Side-chain replacements in a minibinder designed against Cmr5

The target was the CRISPR type III-B/RAMP module-associated protein Cmr5 from a Thermoprotei archaeon.

Target sequence: MMERVEEIALELVEEVCKVCKGSREGEDVLKAFRARARNMATQLYFSGTALVVSICAARSSVEAVEKGLKARAISELAHICNQRELTGEKAAYAIYGAAILYALRALGTISSQSFADAVRELMDNRLADIVAWQFATWLKRFSEAYIHEG

Starting binder sequence: MRLTEEEFERRFERLKERVASGEASEEEVKRELEAFLRNGYFNEVVDVLLEVHRTGNLDVDSLVKVYRRYARYQ

Nothing was measured experimentally; all structures and effects on binding are computational predictions.

The first step made the replacement Phe42Gln in a loop of the binder, where the phenylalanine only grazed target Gln134. The variant underperformed the starting design in silico by a wide margin. It could not be placed reliably on the target. So faint a contact does not explain so large a loss, and the ring may instead have supported the binder's own structure ahead of helix 3. The starting sequence remained the working design.

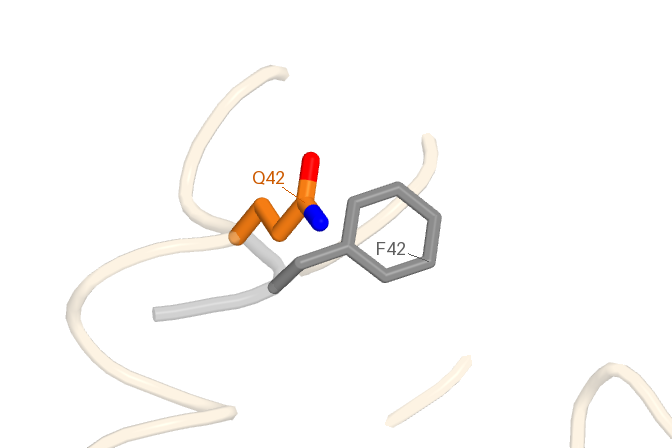
Phe42Gln laid onto the earlier design's pose, with the old side chain gray and the new one orange; target residues, blue in close-ups, are too distant to be drawn here. These views use one predicted model apiece and draw its polar contacts as dashes; a bond that most other predictions lack is treated as absent in the text.

Arg72Ala shortened a side chain on binder helix 4 that had lightly brushed target Tyr45. In silico, the variant performed about level with the working design, and it was not adopted. The alanine made no lasting contact with the target, which suggested that neither the reach nor the charge of the arginine had contributed much.

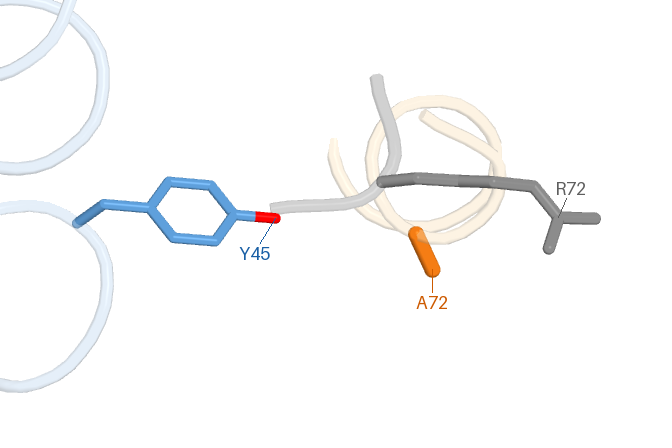
Arg72Ala, shown with target Tyr45.

The next step, Arg68Trp, also fell on helix 4, where the binder's arginine lay close to the like charge of target Arg126. This variant outperformed the working design in silico and took its place. The tryptophan lay against target Tyr45, Arg126, Asp129, Ile130 and Trp133 and formed a hydrogen bond to the backbone of Arg126. Elsewhere, binder Asn43 exchanged its hydrogen bond with target Gln134 for bonds to Glu6 and Trp138, and binder Leu49 met target Ile130. The gain probably came from relieving a charge repulsion while covering this surface with a broad ring that can also donate a hydrogen bond.

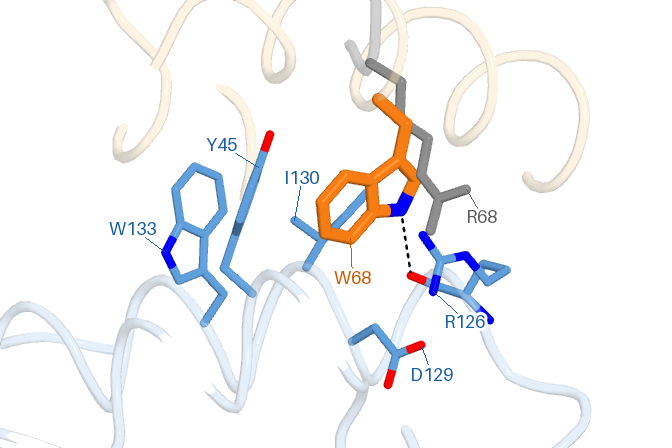
Arg68Trp among target Tyr45, Arg126, Asp129, Ile130 and Trp133.

Tyr67Phe removed the hydroxyl from the neighbouring binder residue, which rested against target Ile130 and Trp133 and was hydrogen-bonded to Gln134. The result underperformed heavily in silico and was set aside. Phenylalanine preserved both ring contacts but could not bond to Gln134. Binder Trp68 also lost its hold on target Arg126, and binder Leu49 parted from target Leu127. The hydroxyl therefore appeared important, perhaps because its bond helped to position helix 4.

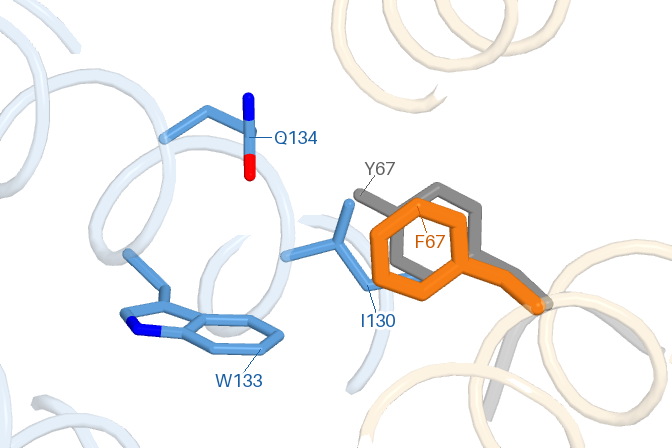
Tyr67Phe, with target Ile130, Trp133 and Gln134.

On binder helix 3, Leu50Ile altered a residue in contact with target Met2, Leu107 and Val131. In silico it greatly underperformed the working design. Isoleucine still reached Leu107 and Val131 but no longer Met2, while binder Asn43 returned from target Glu6 and Trp138 to Gln134 and binder Leu49 left target Ile130. Isoleucine has the same volume as leucine but branches nearer the backbone, a shape that may have suited this nonpolar patch, or the helix itself, less well.

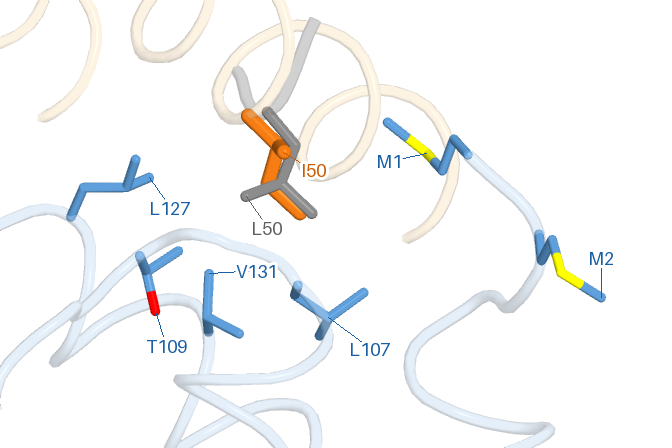
Leu50Ile, surrounded by target Met1, Met2, Leu107, Thr109, Leu127 and Val131.

Leu49Gln put an amide in place of the adjacent binder leucine, which leaned on target Leu127 and Ile130. The variant underperformed severely in silico. Glutamine made only glancing contact with those residues, and among several shifts nearby, binder Val60 displaced Val64 as a partner of target Leu127. New hydrogen bonds from binder Asn43 and Gln74 to target Gln134 did not compensate. A polar group was probably a poor cover for two aliphatic side chains, since it must shed water there without gaining a hydrogen bond.

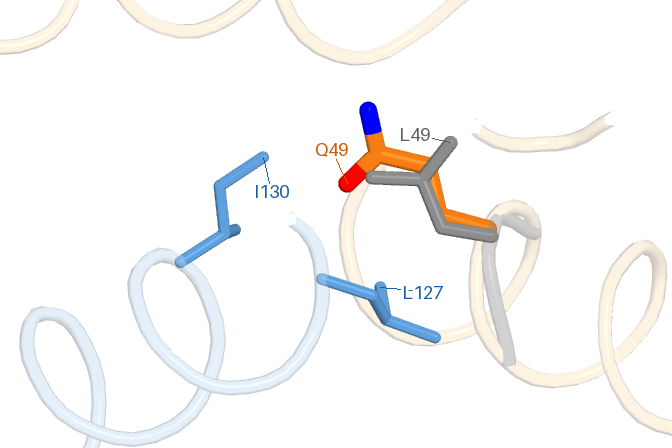
Leu49Gln beside target Leu127 and Ile130.

Val64Glu introduced a negative charge on helix 4, where the valine touched target Arg126, Leu127 and Ile130. This replacement underperformed in silico and was not kept. The glutamate lay along Arg126 and formed a salt bridge with it, but gave up Leu127 and Ile130, and binder Trp68 lost its bond to the target backbone. The ion pair was apparently worth less than the interactions it displaced.

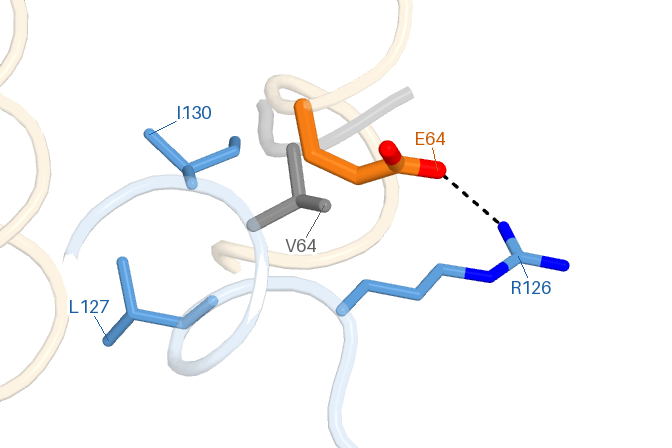
Val64Glu, with target Arg126, Leu127 and Ile130.

Asp47Arg reversed the charge of a helix 3 residue that formed a salt bridge with target Arg4. Compared in silico with the working design, the variant underperformed. The new arginine still touched Arg4, but two positive groups now stood together where opposite charges had been. Turning an attraction into a repulsion was the likeliest cause, and the aspartate stayed.

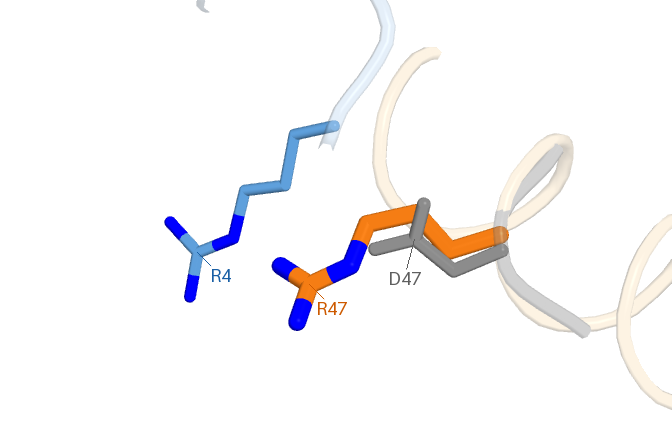
Asp47Arg opposite target Arg4.

At the binder's C-terminus, Gln74Val changed a loop residue that rested on target Trp133. The variant outperformed the working design in silico. Valine kept the same partner, and the only other change was the loss of the hydrogen bond between binder Asn43 and target Glu6. A compact nonpolar side chain may have suited the indole ring better than a flexible amide, although the contacts alone did not explain the gain. The working design now carried Arg68Trp/Gln74Val.

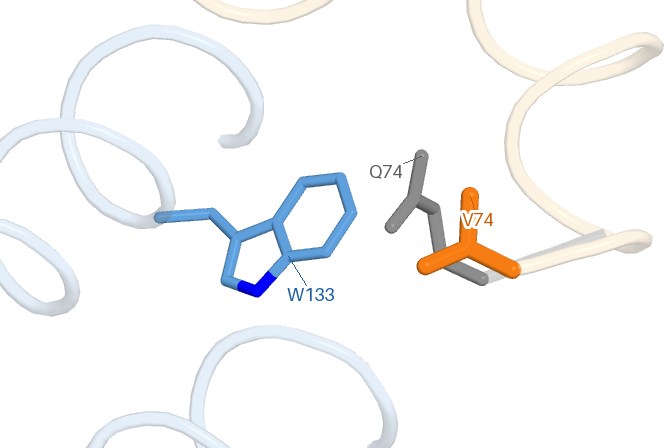
Gln74Val next to target Trp133.

Asn43Asp converted an amide to a carboxylate on helix 3, where the asparagine contacted target Gln134 and Trp138 and was hydrogen-bonded to the latter. It underperformed the updated working design in silico by a large margin. The aspartate bonded to Gln134 but lost Trp138, and binder Trp68 came away from target Arg126. Since the two side chains are nearly identical in shape, the cost probably lay in the charge, which would be unwelcome near target Glu6, or in the loss of a hydrogen-bond donor.

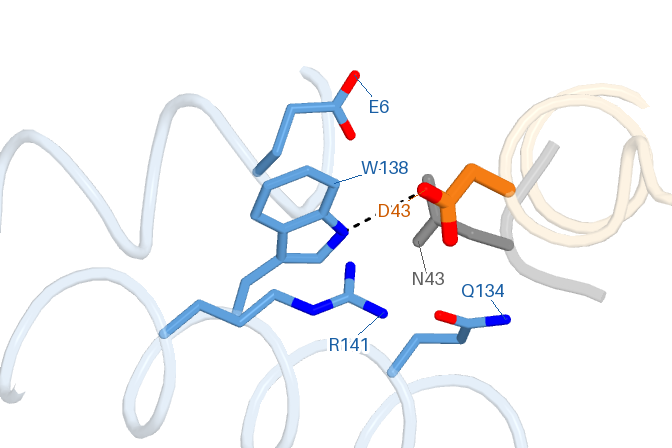
Asn43Asp, with target Glu6, Gln134, Trp138 and Arg141.

Val64Glu was then tried in the design containing Val74, where binder Val64 still touched target Arg126, Leu127 and Ile130. Here it underperformed strongly in silico. The glutamate again traded Leu127 and Ile130 for a salt bridge with Arg126. Binder Trp68 lost contact with that arginine, and the backbone of binder Ala71 lost a hydrogen bond to target Tyr45. Even an added salt bridge between binder Glu44 and target Arg4 did not offset this, supporting the inference that position 64 served best as a nonpolar contact.

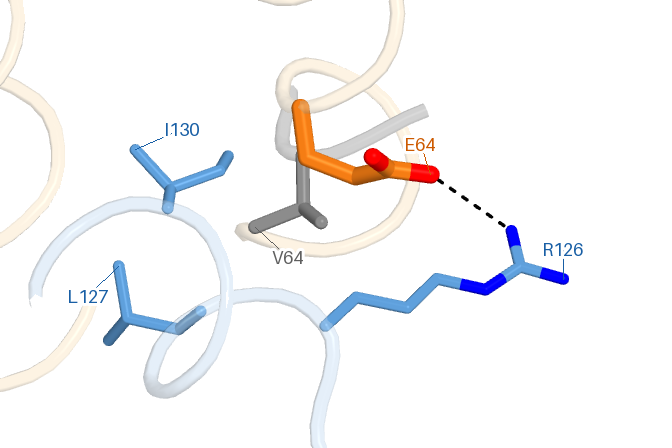
Val64Glu in the Val74 background, with target Arg126, Leu127 and Ile130.

Lys65Asp placed an acid one position further along helix 4, replacing a lysine with no persistent target partner. The variant underperformed in silico. Aspartate formed a salt bridge with target Arg126, while binder Trp68 lost both its contact with that residue and the bond to its backbone. As at position 64, pairing with Arg126 brought no net benefit, possibly because it disturbed the seating of the tryptophan.

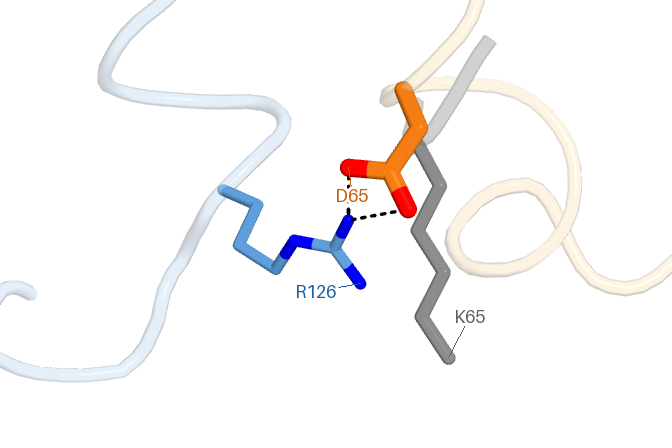
Lys65Asp, shown with target Arg126.

The following step applied Leu50Ile to the current working design, in which the leucine lay against target Leu107 and Val131. In silico, the variant underperformed by a wide margin. Isoleucine retained both partners and this time added target Met2, and binder Tyr73 reached target Thr42 and Tyr45, though binder Trp68 lost its bond to the target backbone. Because isoleucine fared badly whether Met2 was lost or gained, side-chain shape or helix preference was a more plausible explanation than that contact.

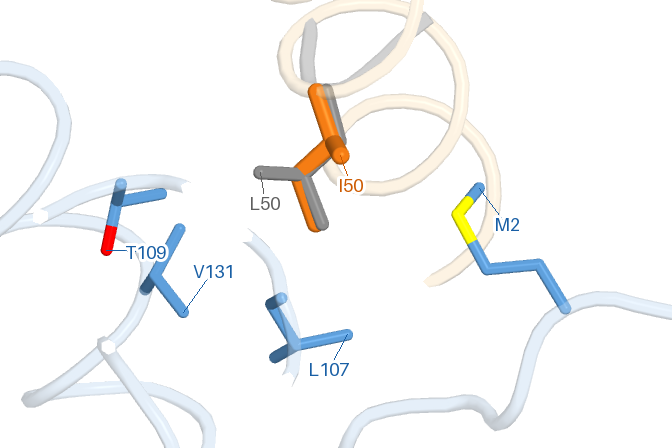
Leu50Ile in the Val74 background, with target Met2, Leu107, Thr109 and Val131.

Asp61Glu lengthened an acidic side chain on helix 4 that had no regular contact with the target. This variant underperformed the working design in silico. The glutamate found no partner either, but the hydrogen bonds from binder Tyr67 to target Gln134 and from binder Ala71 to target Tyr45 disappeared, while binder Asn43 gained one to Gln134. Any effect was presumably indirect, perhaps through the positioning of helix 4.

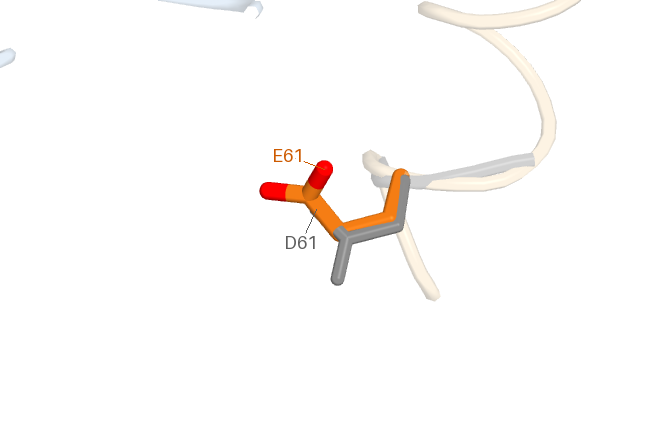
Asp61Glu, with no target residue near enough to be drawn.

Lys30Leu exchanged a charged residue for a hydrophobic one on binder helix 2, at a site that did not engage the target. It underperformed in silico. Leucine likewise stayed clear of the target, yet binder Trp68 lost its contacts with target Arg126, and binder Asn43, Val60 and Tyr73 picked up others. The contacts offered no direct explanation. The step also showed that Trp68 could shift after a change outside the interface, so its movement in other variants should be interpreted cautiously.

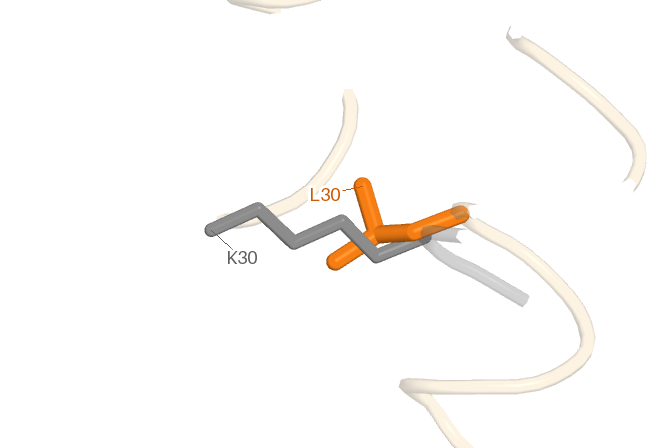
Lys30Leu, with no target residue within drawing distance.

Leu50Gln brought a polar side chain to the helix 3 site that faced target Leu107 and Val131. The variant underperformed drastically in silico. No dependable arrangement of the complex emerged, so new contacts could not be assigned. The likely difficulty was the burial of an amide against hydrocarbon side chains that could not satisfy its hydrogen bonds.

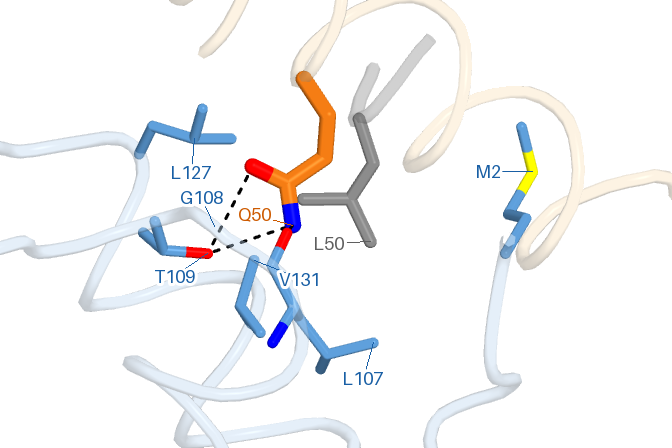
Leu50Gln, with target Met2, Leu107, Gly108, Thr109, Leu127 and Val131.

Tyr67Ile substituted a branched aliphatic residue for the binder tyrosine that lay on target Ile130 and Trp133 and bonded to Gln134. In silico, it greatly underperformed the working design. Isoleucine held no stable contact with the target, binder Leu49 lost target Ile130, and binder Trp68 lost target Tyr45 and its bond to the Arg126 backbone. Together with the phenylalanine result, this suggested that hydrophobicity was insufficient here and that the site needed a hydroxyl held at the reach of an aromatic ring.

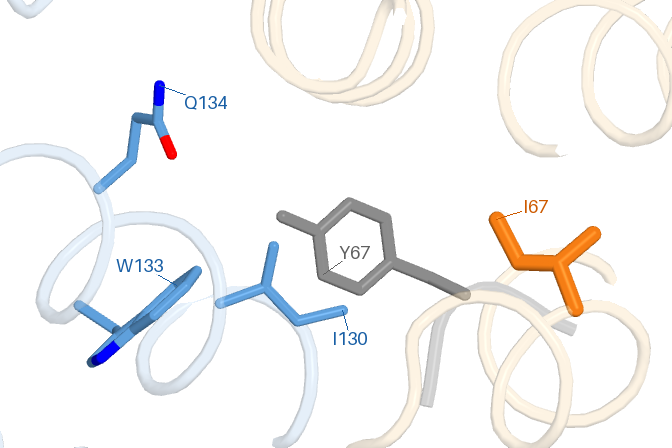
Tyr67Ile near target Ile130, Trp133 and Gln134.

Leu50Asn replaced the binder leucine contacting target Leu107 and Val131 with a smaller, polar residue that branches at the same carbon. The result underperformed severely in silico. Its placement on the target was too uncertain for contacts to be read. A leucine-like outline was apparently not enough without a nonpolar surface.

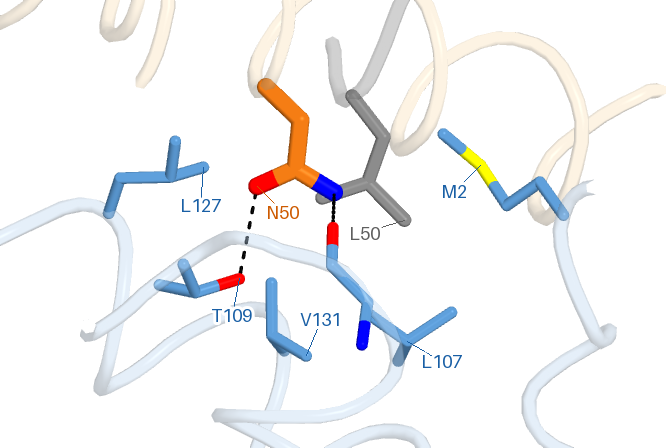
Leu50Asn, with target Met2, Leu107, Thr109, Leu127 and Val131.

Leu50Phe set a larger, aromatic side chain at the same binder position, where leucine met target Leu107 and Val131. This variant underperformed the working design heavily in silico. It yielded no trustworthy model of the complex. The rigid ring was probably too bulky, and the replacements at this position together implied a site selective for both the shape and the hydrophobicity of leucine.

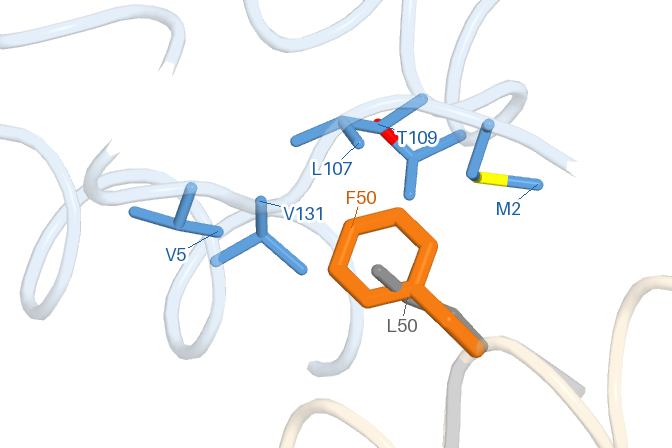
Leu50Phe laid onto the earlier design's pose, with target Met2, Val5, Leu107, Thr109 and Val131.

The best design overall was Arg68Trp/Gln74Val, which far outperformed the starting design in silico and had a confidently predicted interface.

Final binder sequence: MRLTEEEFERRFERLKERVASGEASEEEVKRELEAFLRNGYFNEVVDVLLEVHRTGNLDVDSLVKVYWRYARYV

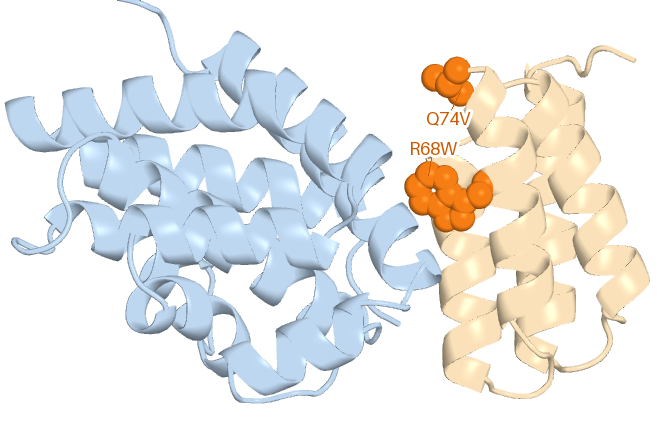
The whole final complex, with the target pale blue, the binder pale orange and the side chains introduced by Arg68Trp/Gln74Val as orange spheres.

The predictions favored a binder that used helices 3 and 4 to cover a largely nonpolar surface of Cmr5, supported by a few well-placed polar groups. On helix 3, they favored leucine at position 50 against target Leu107 and Val131, a nonpolar residue at 49 against target Ile130, a neutral amide at 43 beside target Gln134 and Trp138, and an acid at 47 opposite target Arg4. Binder Val46 also met target Gln134, binder His53 engaged target Leu127 and the backbone of Gly108, and binder Arg54 touched target Met2, but these positions were never varied.

On helix 4, the preferred residues were a nonpolar valine at 64 over target Leu127 and Ile130, a tyrosine at 67 with its ring on target Ile130 and Trp133 and its hydroxyl bonded to Gln134, and a tryptophan at 68 spanning target Tyr45, Arg126, Asp129 and Ile130. Binder Ala71 bonded through its backbone to target Tyr45 and shared target Trp133 with position 74, where valine was preferred to glutamine.

The predictions disfavored positive charge facing target Arg4 or, at binder position 68, target Arg126, as well as acids at binder positions 43, 64 and 65, polar residues at 49 and 50, a different nonpolar shape at 50, and loss of the hydroxyl at 67. Even replacements outside the interface, at binder positions 30 and 61, carried a cost. Predicted binding improved when suitably shaped nonpolar side chains were added around the existing contacts, whereas new salt bridges to target Arg126 brought no gain.